The target was a PRC-barrel domain-containing protein from Euzebya.

Target sequence: MSAITERTDIARIIQTRPEQLKDFTVKAIDGEAGHVSGHQDEVDDRHLVVHAGGRFFGKDLVIEVDAIDRVDPENQEIHVDRIVDWVKSSPRLGA

Starting minibinder: EEELIRAVERYFRRQGGDPEVRRRALRIAREAARGRLSEEEYRRVFDEINEILREDYRRRRAQ

Predicted structure:
Amino acid sequence: MSAITERTDIARIIQTRPEQLKDFTVKAIDGEAGHVSGHQDEVDDRHLVVHAGGRFFGKDLVIEVDAIDRVDPENQEIHVDRIVDWVKSSPRLGA
Amino acid sequence: EEELIRAVERYFRRQGGDPEVRRRALRIAREAARGRLSEEEYRRVFDEINEILREDYRRRRAQ
């Protein structure tokens, strides 16, 4: 199964099958930023909820799907073309 | 303020990257670390470094 890099295909996966992305690793260009949260029903199809931090003290952050550069289902990864600190400084869910 | 230097170094350790881009990004990050920057000035440097690294990343993936 090959990686998904086309913008429209990435948008379609988020729109139609967001639950299949739960717990995928969110990788920034300089390291791991978090994992896809199960709270995707709390945002529209232009956004992705990312859980950053540990299980007990992590927070759910909202990023734009335009930042997603590649979806790799084989390795259960979502790649963003931003640095880790960009992801971690994104708005909190419900903010 | 050394946070930006570490982010640049992590990127190049993981991605390899263009040595010229590395020098440019580190120069900007080091200059910012030497100064006393306002929150707004730091934000602009943060955004500039993110853009520099993103362009390098995209160029390498586009071949």

All structures and binding effects described here were computed; none was measured.

The first candidate made the binder edits Y11M and R54E. Tyr11 had rested against target Ile29, and Arg54 against target Asp81 and Arg82, close to the latter's positive charge. The predicted binding verdict: worsened. The binder could not be placed reliably on the target, so no contacts explained the loss, and the starting sequence remained the working design.

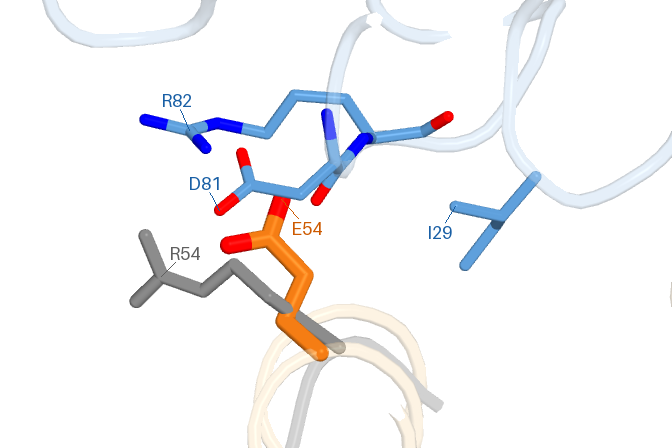
R54E overlaid on the earlier pose near target Ile29, Asp81 and Arg82, with the old side chain gray, the new one orange and target residues blue. Dashes in these pictures mark polar contacts in a single prediction; the text counts only contacts that most of the models share.

The next candidate paired R10Y with Y11V. Binder Arg10 had formed a salt bridge with target Asp30, beside the contact between Tyr11 and target Ile29. With these edits, the complex was expected to be less stable. Its geometry was uncertain, but tyrosine lacks the charge for that bridge and valine has less reach than an aromatic ring, so either could have contributed.

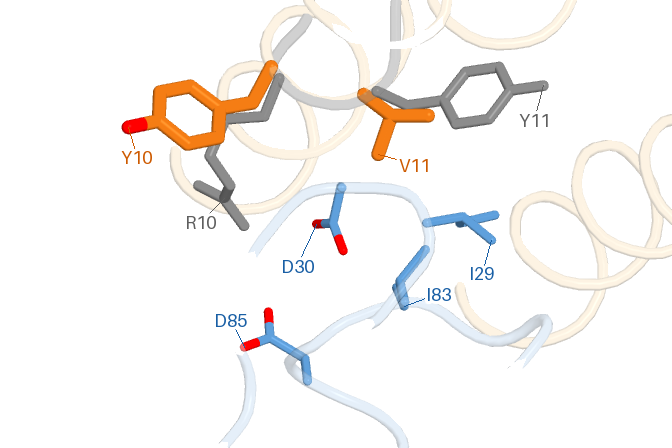
Y11V and R10Y overlaid on the earlier pose, with target Ile29, Asp30, Ile83 and Asp85.

F46D and Y57K replaced two aromatics on the binder's third helix. Phe46 had lain against target Ile83, Asp85 and Trp86, and Tyr57 against target Ile29 and Asp81. The pair was predicted to hinder binding. No dependable arrangement emerged. Charges probably suited these partly nonpolar patches poorly, and the new aspartate may have been repelled by target Asp85.

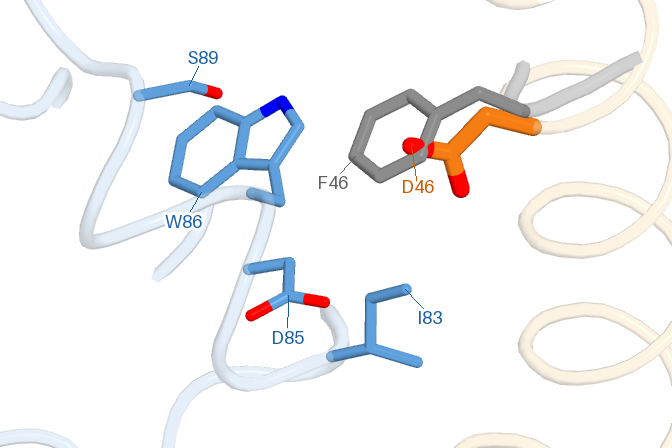
F46D superimposed on the earlier pose beside target Ile83, Asp85, Trp86 and Ser89.

Y11F and L53F both fell near target Ile29, which binder Tyr11 had leaned on and binder Leu53 had only grazed, along with target Ile83. The computed verdict was reduced binding. With no trustworthy model of the complex, the loss of the tyrosine hydroxyl could not be separated from possible crowding by the new ring at position 53.

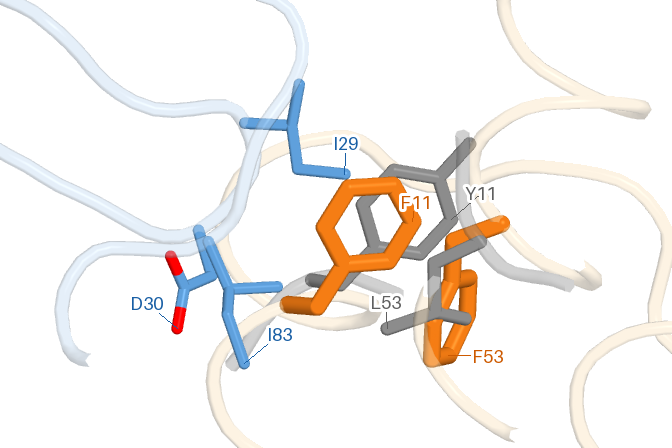
Y11F and L53F superimposed on the earlier pose, with target Ile29, Asp30 and Ile83.

F46L exchanged the binder ring next to target Ile83, Asp85 and Trp86 for leucine. Predicted affinity after this edit: improved. Leu46 lay against target Ile83 and Asp85, and binder Tyr42 gained a hydrogen bond to that aspartate. A smaller side chain that was still hydrophobic may have let the helix settle more comfortably. F46L entered the working design.

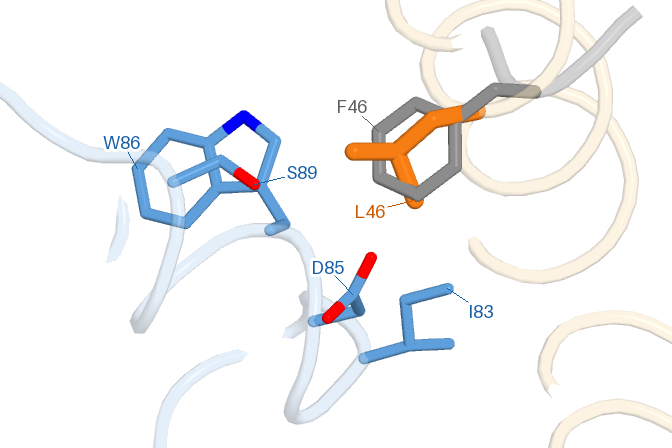
F46L beside target Ile83, Asp85, Trp86 and Ser89.

E3H and Q15N changed the binder's first helix. Glu3 had no consistent partner in the working design, while Gln15 hydrogen-bonded to the backbone of target Ile29. The modelled binding verdict: improved. His3 brushed target Asp85 and Asn15 kept the backbone bond, although binder Tyr42 lost its bond to target Asp85. Removing a negative charge near that aspartate may have helped, as may holding the backbone with a shorter, less flexible amide. Both edits were carried forward, their separate effects unknown.

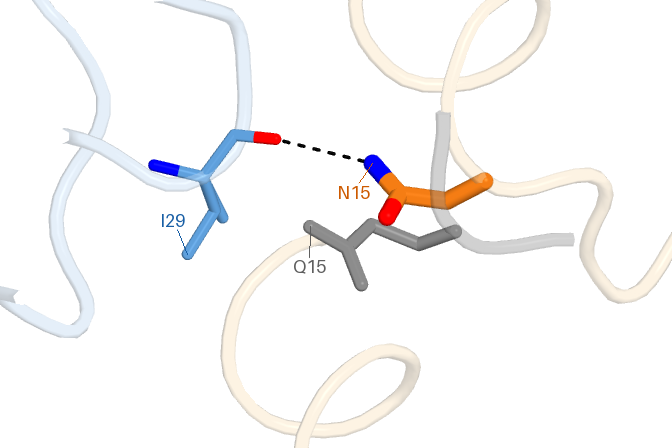
Q15N next to target Ile29.

L46Y and N50F put two aromatic rings on the binder's third helix. Leu46 had sat against target Ile83, Asp85 and Trp86; Asn50 had contacted target Arg82 and Trp86 and hydrogen-bonded to the backbone of target Ile83. With both edits, the complex was predicted to be far less stable. Its arrangement was unresolved. A phenylalanine side chain cannot make that hydrogen bond, and tyrosine restored bulk where leucine had done better than a ring, so both were plausible causes.

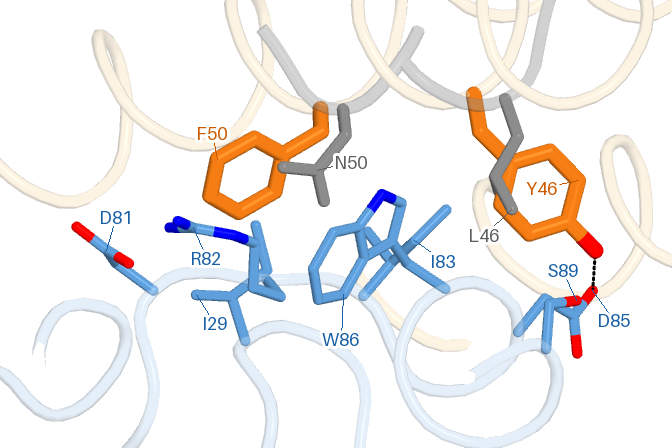
L46Y and N50F among target Ile29, Asp81, Arg82, Ile83, Asp85, Trp86 and Ser89.

Another candidate combined L4R and R14H. Binder Leu4 had made marginal contact with target Asp85, and Arg14 had stretched across target Asp30 and Gly31. These edits were computed to hinder binding severely. Arg4 remained marginal, and His14 reached only target Asp30. Elsewhere, binder Arg10 lost its hydrogen bond to that residue's backbone and binder Leu46 came away from target Ile83. Binder Asp47 gained a hydrogen bond to target Trp86 and binder Arg54 a salt bridge to target Asp81, apparently without compensating. Such scattered changes suggested that the whole binder had shifted.

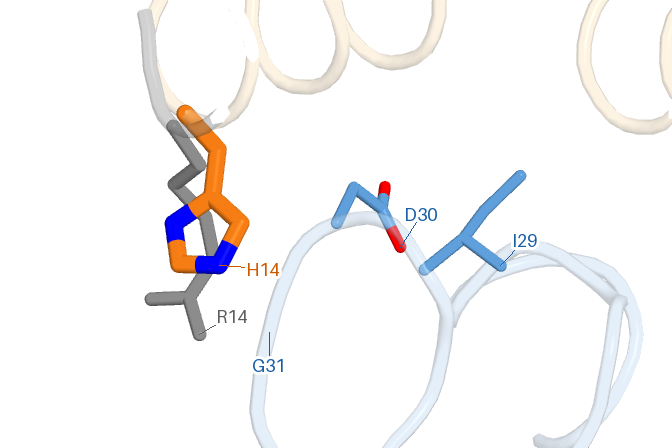
R14H beside target Ile29, Asp30 and Gly31.

R14M changed only the binder arginine that lay over target Asp30 and Gly31. The predicted verdict was essentially unchanged binding. Met14 still rested on target Asp30, suggesting that a long, flexible side chain could serve here without a positive charge. The working design kept Arg14.

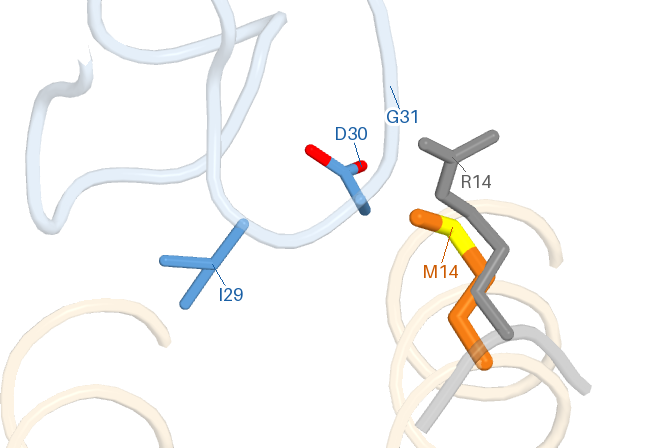
R14M beside target Ile29, Asp30 and Gly31.

R10N and R54Y removed two binder arginines. Arg10 had held target Asp30 by both a salt bridge and a backbone hydrogen bond, and Arg54 had run alongside target Asp81 and Arg82. Expected affinity after these edits: greatly reduced. Asn10 scarcely reached target Asp30. Tyr54 lay against target Ile29 and Asp81 and hydrogen-bonded to target Asp69, but binder Arg58 lost its salt bridge to target Asp81. The lost charge pairs probably outweighed the new contacts, including those made by binder Arg43 and Asn50.

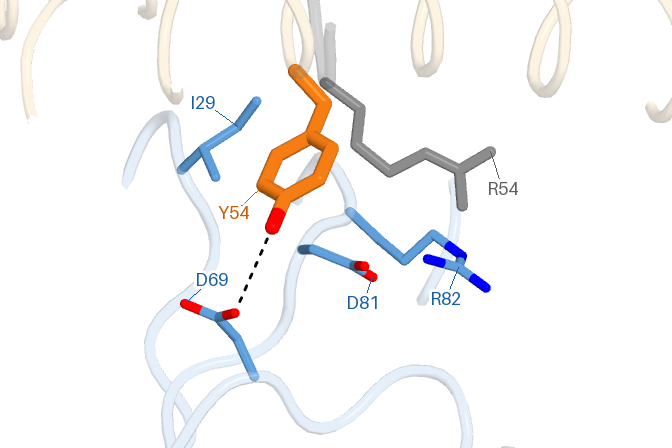
R54Y with target Ile29, Asp69, Asp81 and Arg82.

A7F and N50R enlarged two binder side chains. Ala7 had lightly touched target Asp30, Ile83 and Asp85, while Asn50 had bonded to the backbone of target Ile83, next to target Arg82. With these edits, the modelled complex was much less stable. No reliable placement was found. Phenylalanine may have been too large for the space around alanine, and Arg50 would have brought bulk and a like charge up against target Arg82.

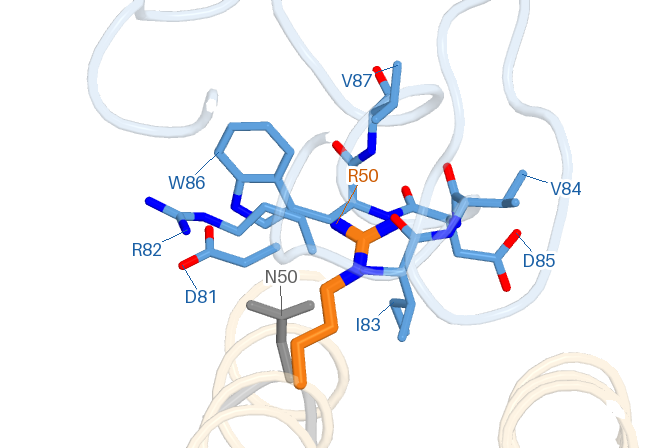
N50R overlaid on the earlier pose along the target stretch from Asp81 to Val87.

A7P came with L46H. Binder Ala7 had sat just within reach of target Asp30, Ile83 and Asp85, and Leu46 had covered target Ile83, Asp85 and Trp86. The combination was predicted to hinder binding strongly. The new contacts could not be established, but proline tends to disrupt a helix, and histidine placed a polar ring where a nonpolar chain had served.

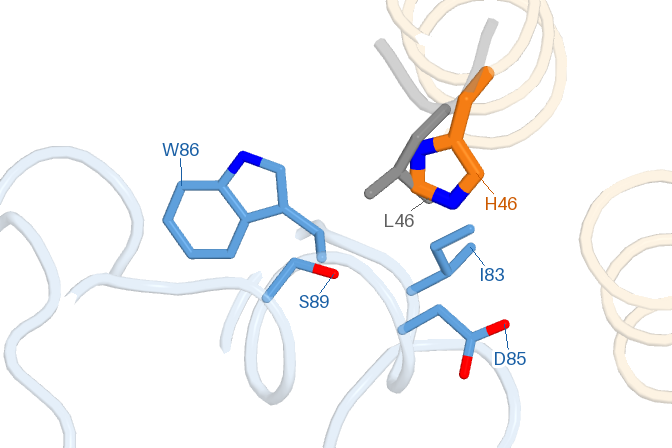
L46H near target Ile83, Asp85, Trp86 and Ser89.

R10Y and R54L replaced the binder arginine paired with target Asp30 and the one lying along target Asp81 and Arg82, respectively. The computed verdict was sharply reduced binding. The binder had no well-defined position on the target. Each edit removed a positive charge next to a target aspartate, which may have weakened the attraction of both helices.

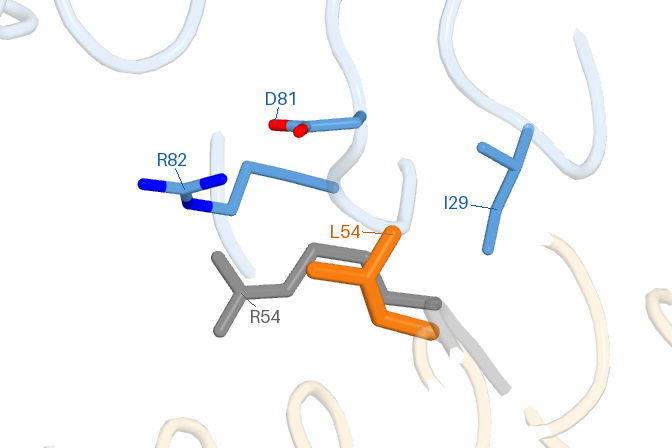
R54L with target Ile29, Asp81 and Arg82.

R54E was then tried alone, reversing the charge of the binder residue that touched both the acidic Asp81 and the basic Arg82 of the target. Predicted affinity after this edit: greatly reduced. The geometry was uncertain, but here the loss belonged to a single edit. The likeliest reading was that complementing target Asp81 mattered more at this position than relieving repulsion from target Arg82.

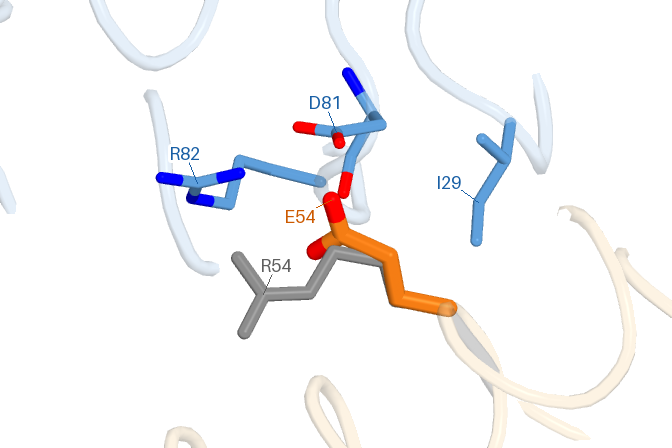
R54E superimposed on the earlier pose near target Ile29, Asp81 and Arg82.

R10G removed the binder side chain that engaged both the carboxylate and the backbone of target Asp30. The modelled binding verdict: worsened. Gly10 made only faint contact with that aspartate, and a regained hydrogen bond from binder Tyr42 to target Asp85 did not make up the difference. The lost arginine interactions were the probable cause, though glycine may also have loosened the helix.

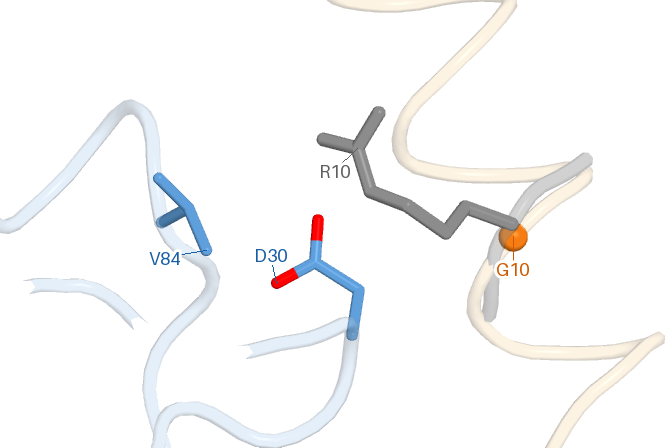
R10G near target Asp30 and Val84.

D47Q and Y57F lay on the binder's third helix, where Asp47 had skimmed target Trp86 and Tyr57 had rested on target Ile29. With both edits, the complex was expected to be about as stable as before. Gln47 had no lasting contact, Phe57 stayed on target Ile29, and binder Arg54 gained a salt bridge to target Asp81. The ring at position 57 seemed to matter more than its hydroxyl. Neither edit was kept.

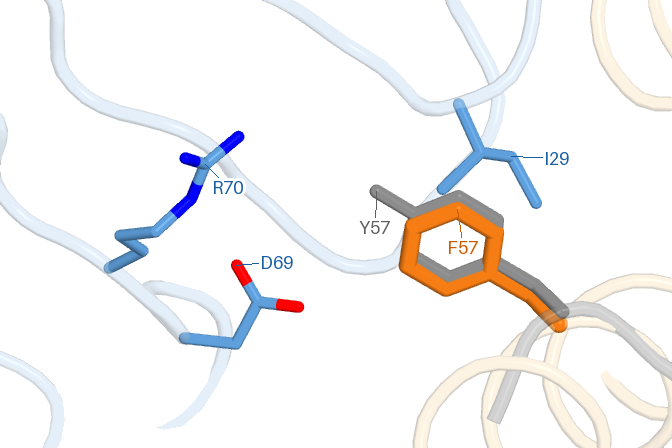
Y57F with target Ile29, Asp69 and Arg70.

R43F and R54W exchanged two binder arginines for aromatics. Arg43 had been at the fringe of target Trp86 and Ser89, and Arg54 against target Asp81 and Arg82. The pair was computed to hinder binding greatly. No credible pose was available to inspect. The result fitted the other losses seen when Arg54 was replaced, although R43F could have contributed.

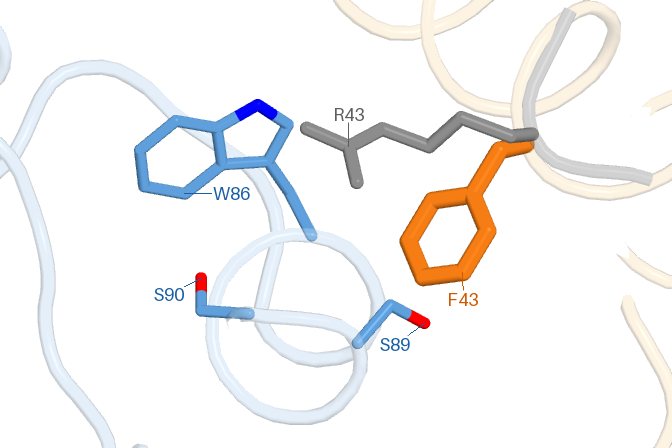
R43F overlaid on the earlier pose beside target Trp86, Ser89 and Ser90.

Y42W was combined with N50D. Binder Tyr42 had grazed target Asp85 and Ser89, and Asn50 had lain against target Arg82 and Trp86 while bonding to the backbone of target Ile83. The predicted verdict was greatly improved binding. Asp50 kept those contacts, settled against target Ile83 and added a salt bridge to target Arg82, while binder Arg54 gained one to target Asp81. Trp42 only brushed target Ser89. Aspartate offered a complementary charge in nearly the shape of asparagine, which made it the likelier cause, though it was not tested alone. Both edits entered the working design.

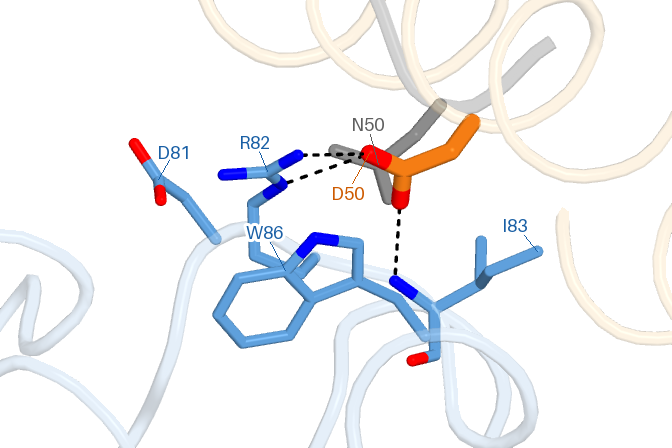
N50D among target Asp81, Arg82, Ile83 and Trp86.

H3R and D50N changed binder His3, in light contact with target Asp85, and binder Asp50, the salt-bridge partner of target Arg82. Computed affinity after these edits: reduced. Arg3 stayed peripheral, and Asn50 retained the backbone bond to target Ile83 but lost the salt bridge and the close packing on that isoleucine. With binder Trp42 still present, this supported a role for the charge at position 50, although an effect of H3R could not be excluded. Both edits were dropped.

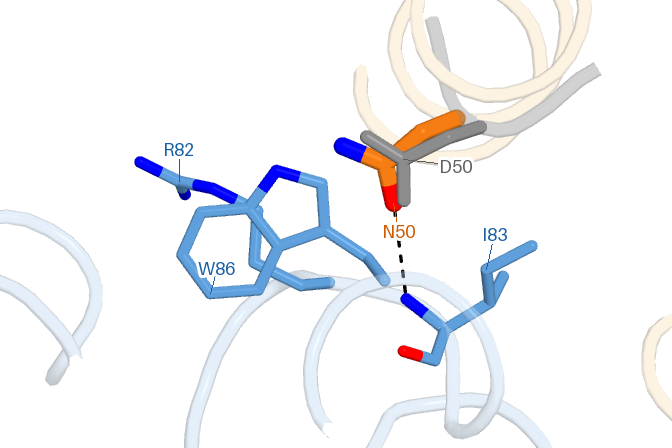
D50N beside target Arg82, Ile83 and Trp86.

The best design overall carried E3H, Q15N, Y42W, F46L and N50D. It was predicted to bind far better than the starting minibinder, and its interface was modelled with confidence.

Final sequence: EEHLIRAVERYFRRNGGDPEVRRRALRIAREAARGRLSEEEWRRVLDEIDEILREDYRRRRAQ

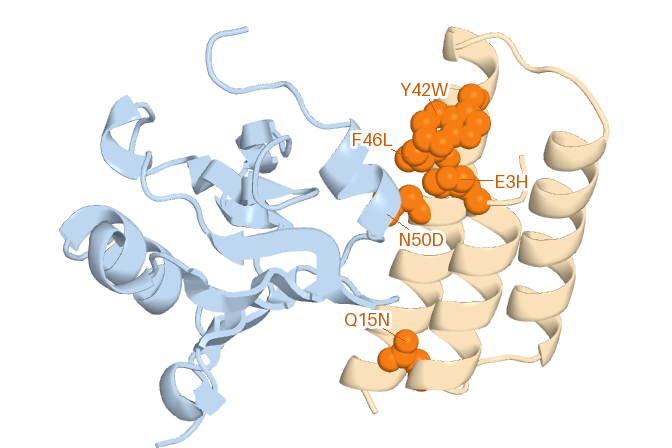
The whole final complex, with the target pale blue, the binder pale orange and the side chains that differ from the start as orange spheres.

On the binder's third helix, the predictions favored a compact hydrophobic residue, leucine, at position 46 against target Asp85 and Trp86, and a short acidic one at position 50, pairing with target Arg82 and bonding to the backbone of target Ile83. Binder Leu53 covered that isoleucine, Arg54 and Arg58 formed salt bridges with target Asp81, and Arg61 formed one with target Asp69; Arg58 and Arg61 were never varied. On the first helix, the predictions favored arginine at position 10 for target Asp30, a long side chain such as arginine or methionine at position 14, and an amide at position 15 for the backbone of target Ile29. Aromatic rings at binder positions 11 and 57 also rested on that target residue.

The clearest things to avoid, by these predictions, were reversing the charge of binder Arg54 and removing the side chain of Arg10; every candidate that replaced either arginine fared worse. Paired edits argued less directly against replacing Tyr11, and against placing bulky residues at position 50, charged residues or polar rings at position 46, or phenylalanine or proline at position 7.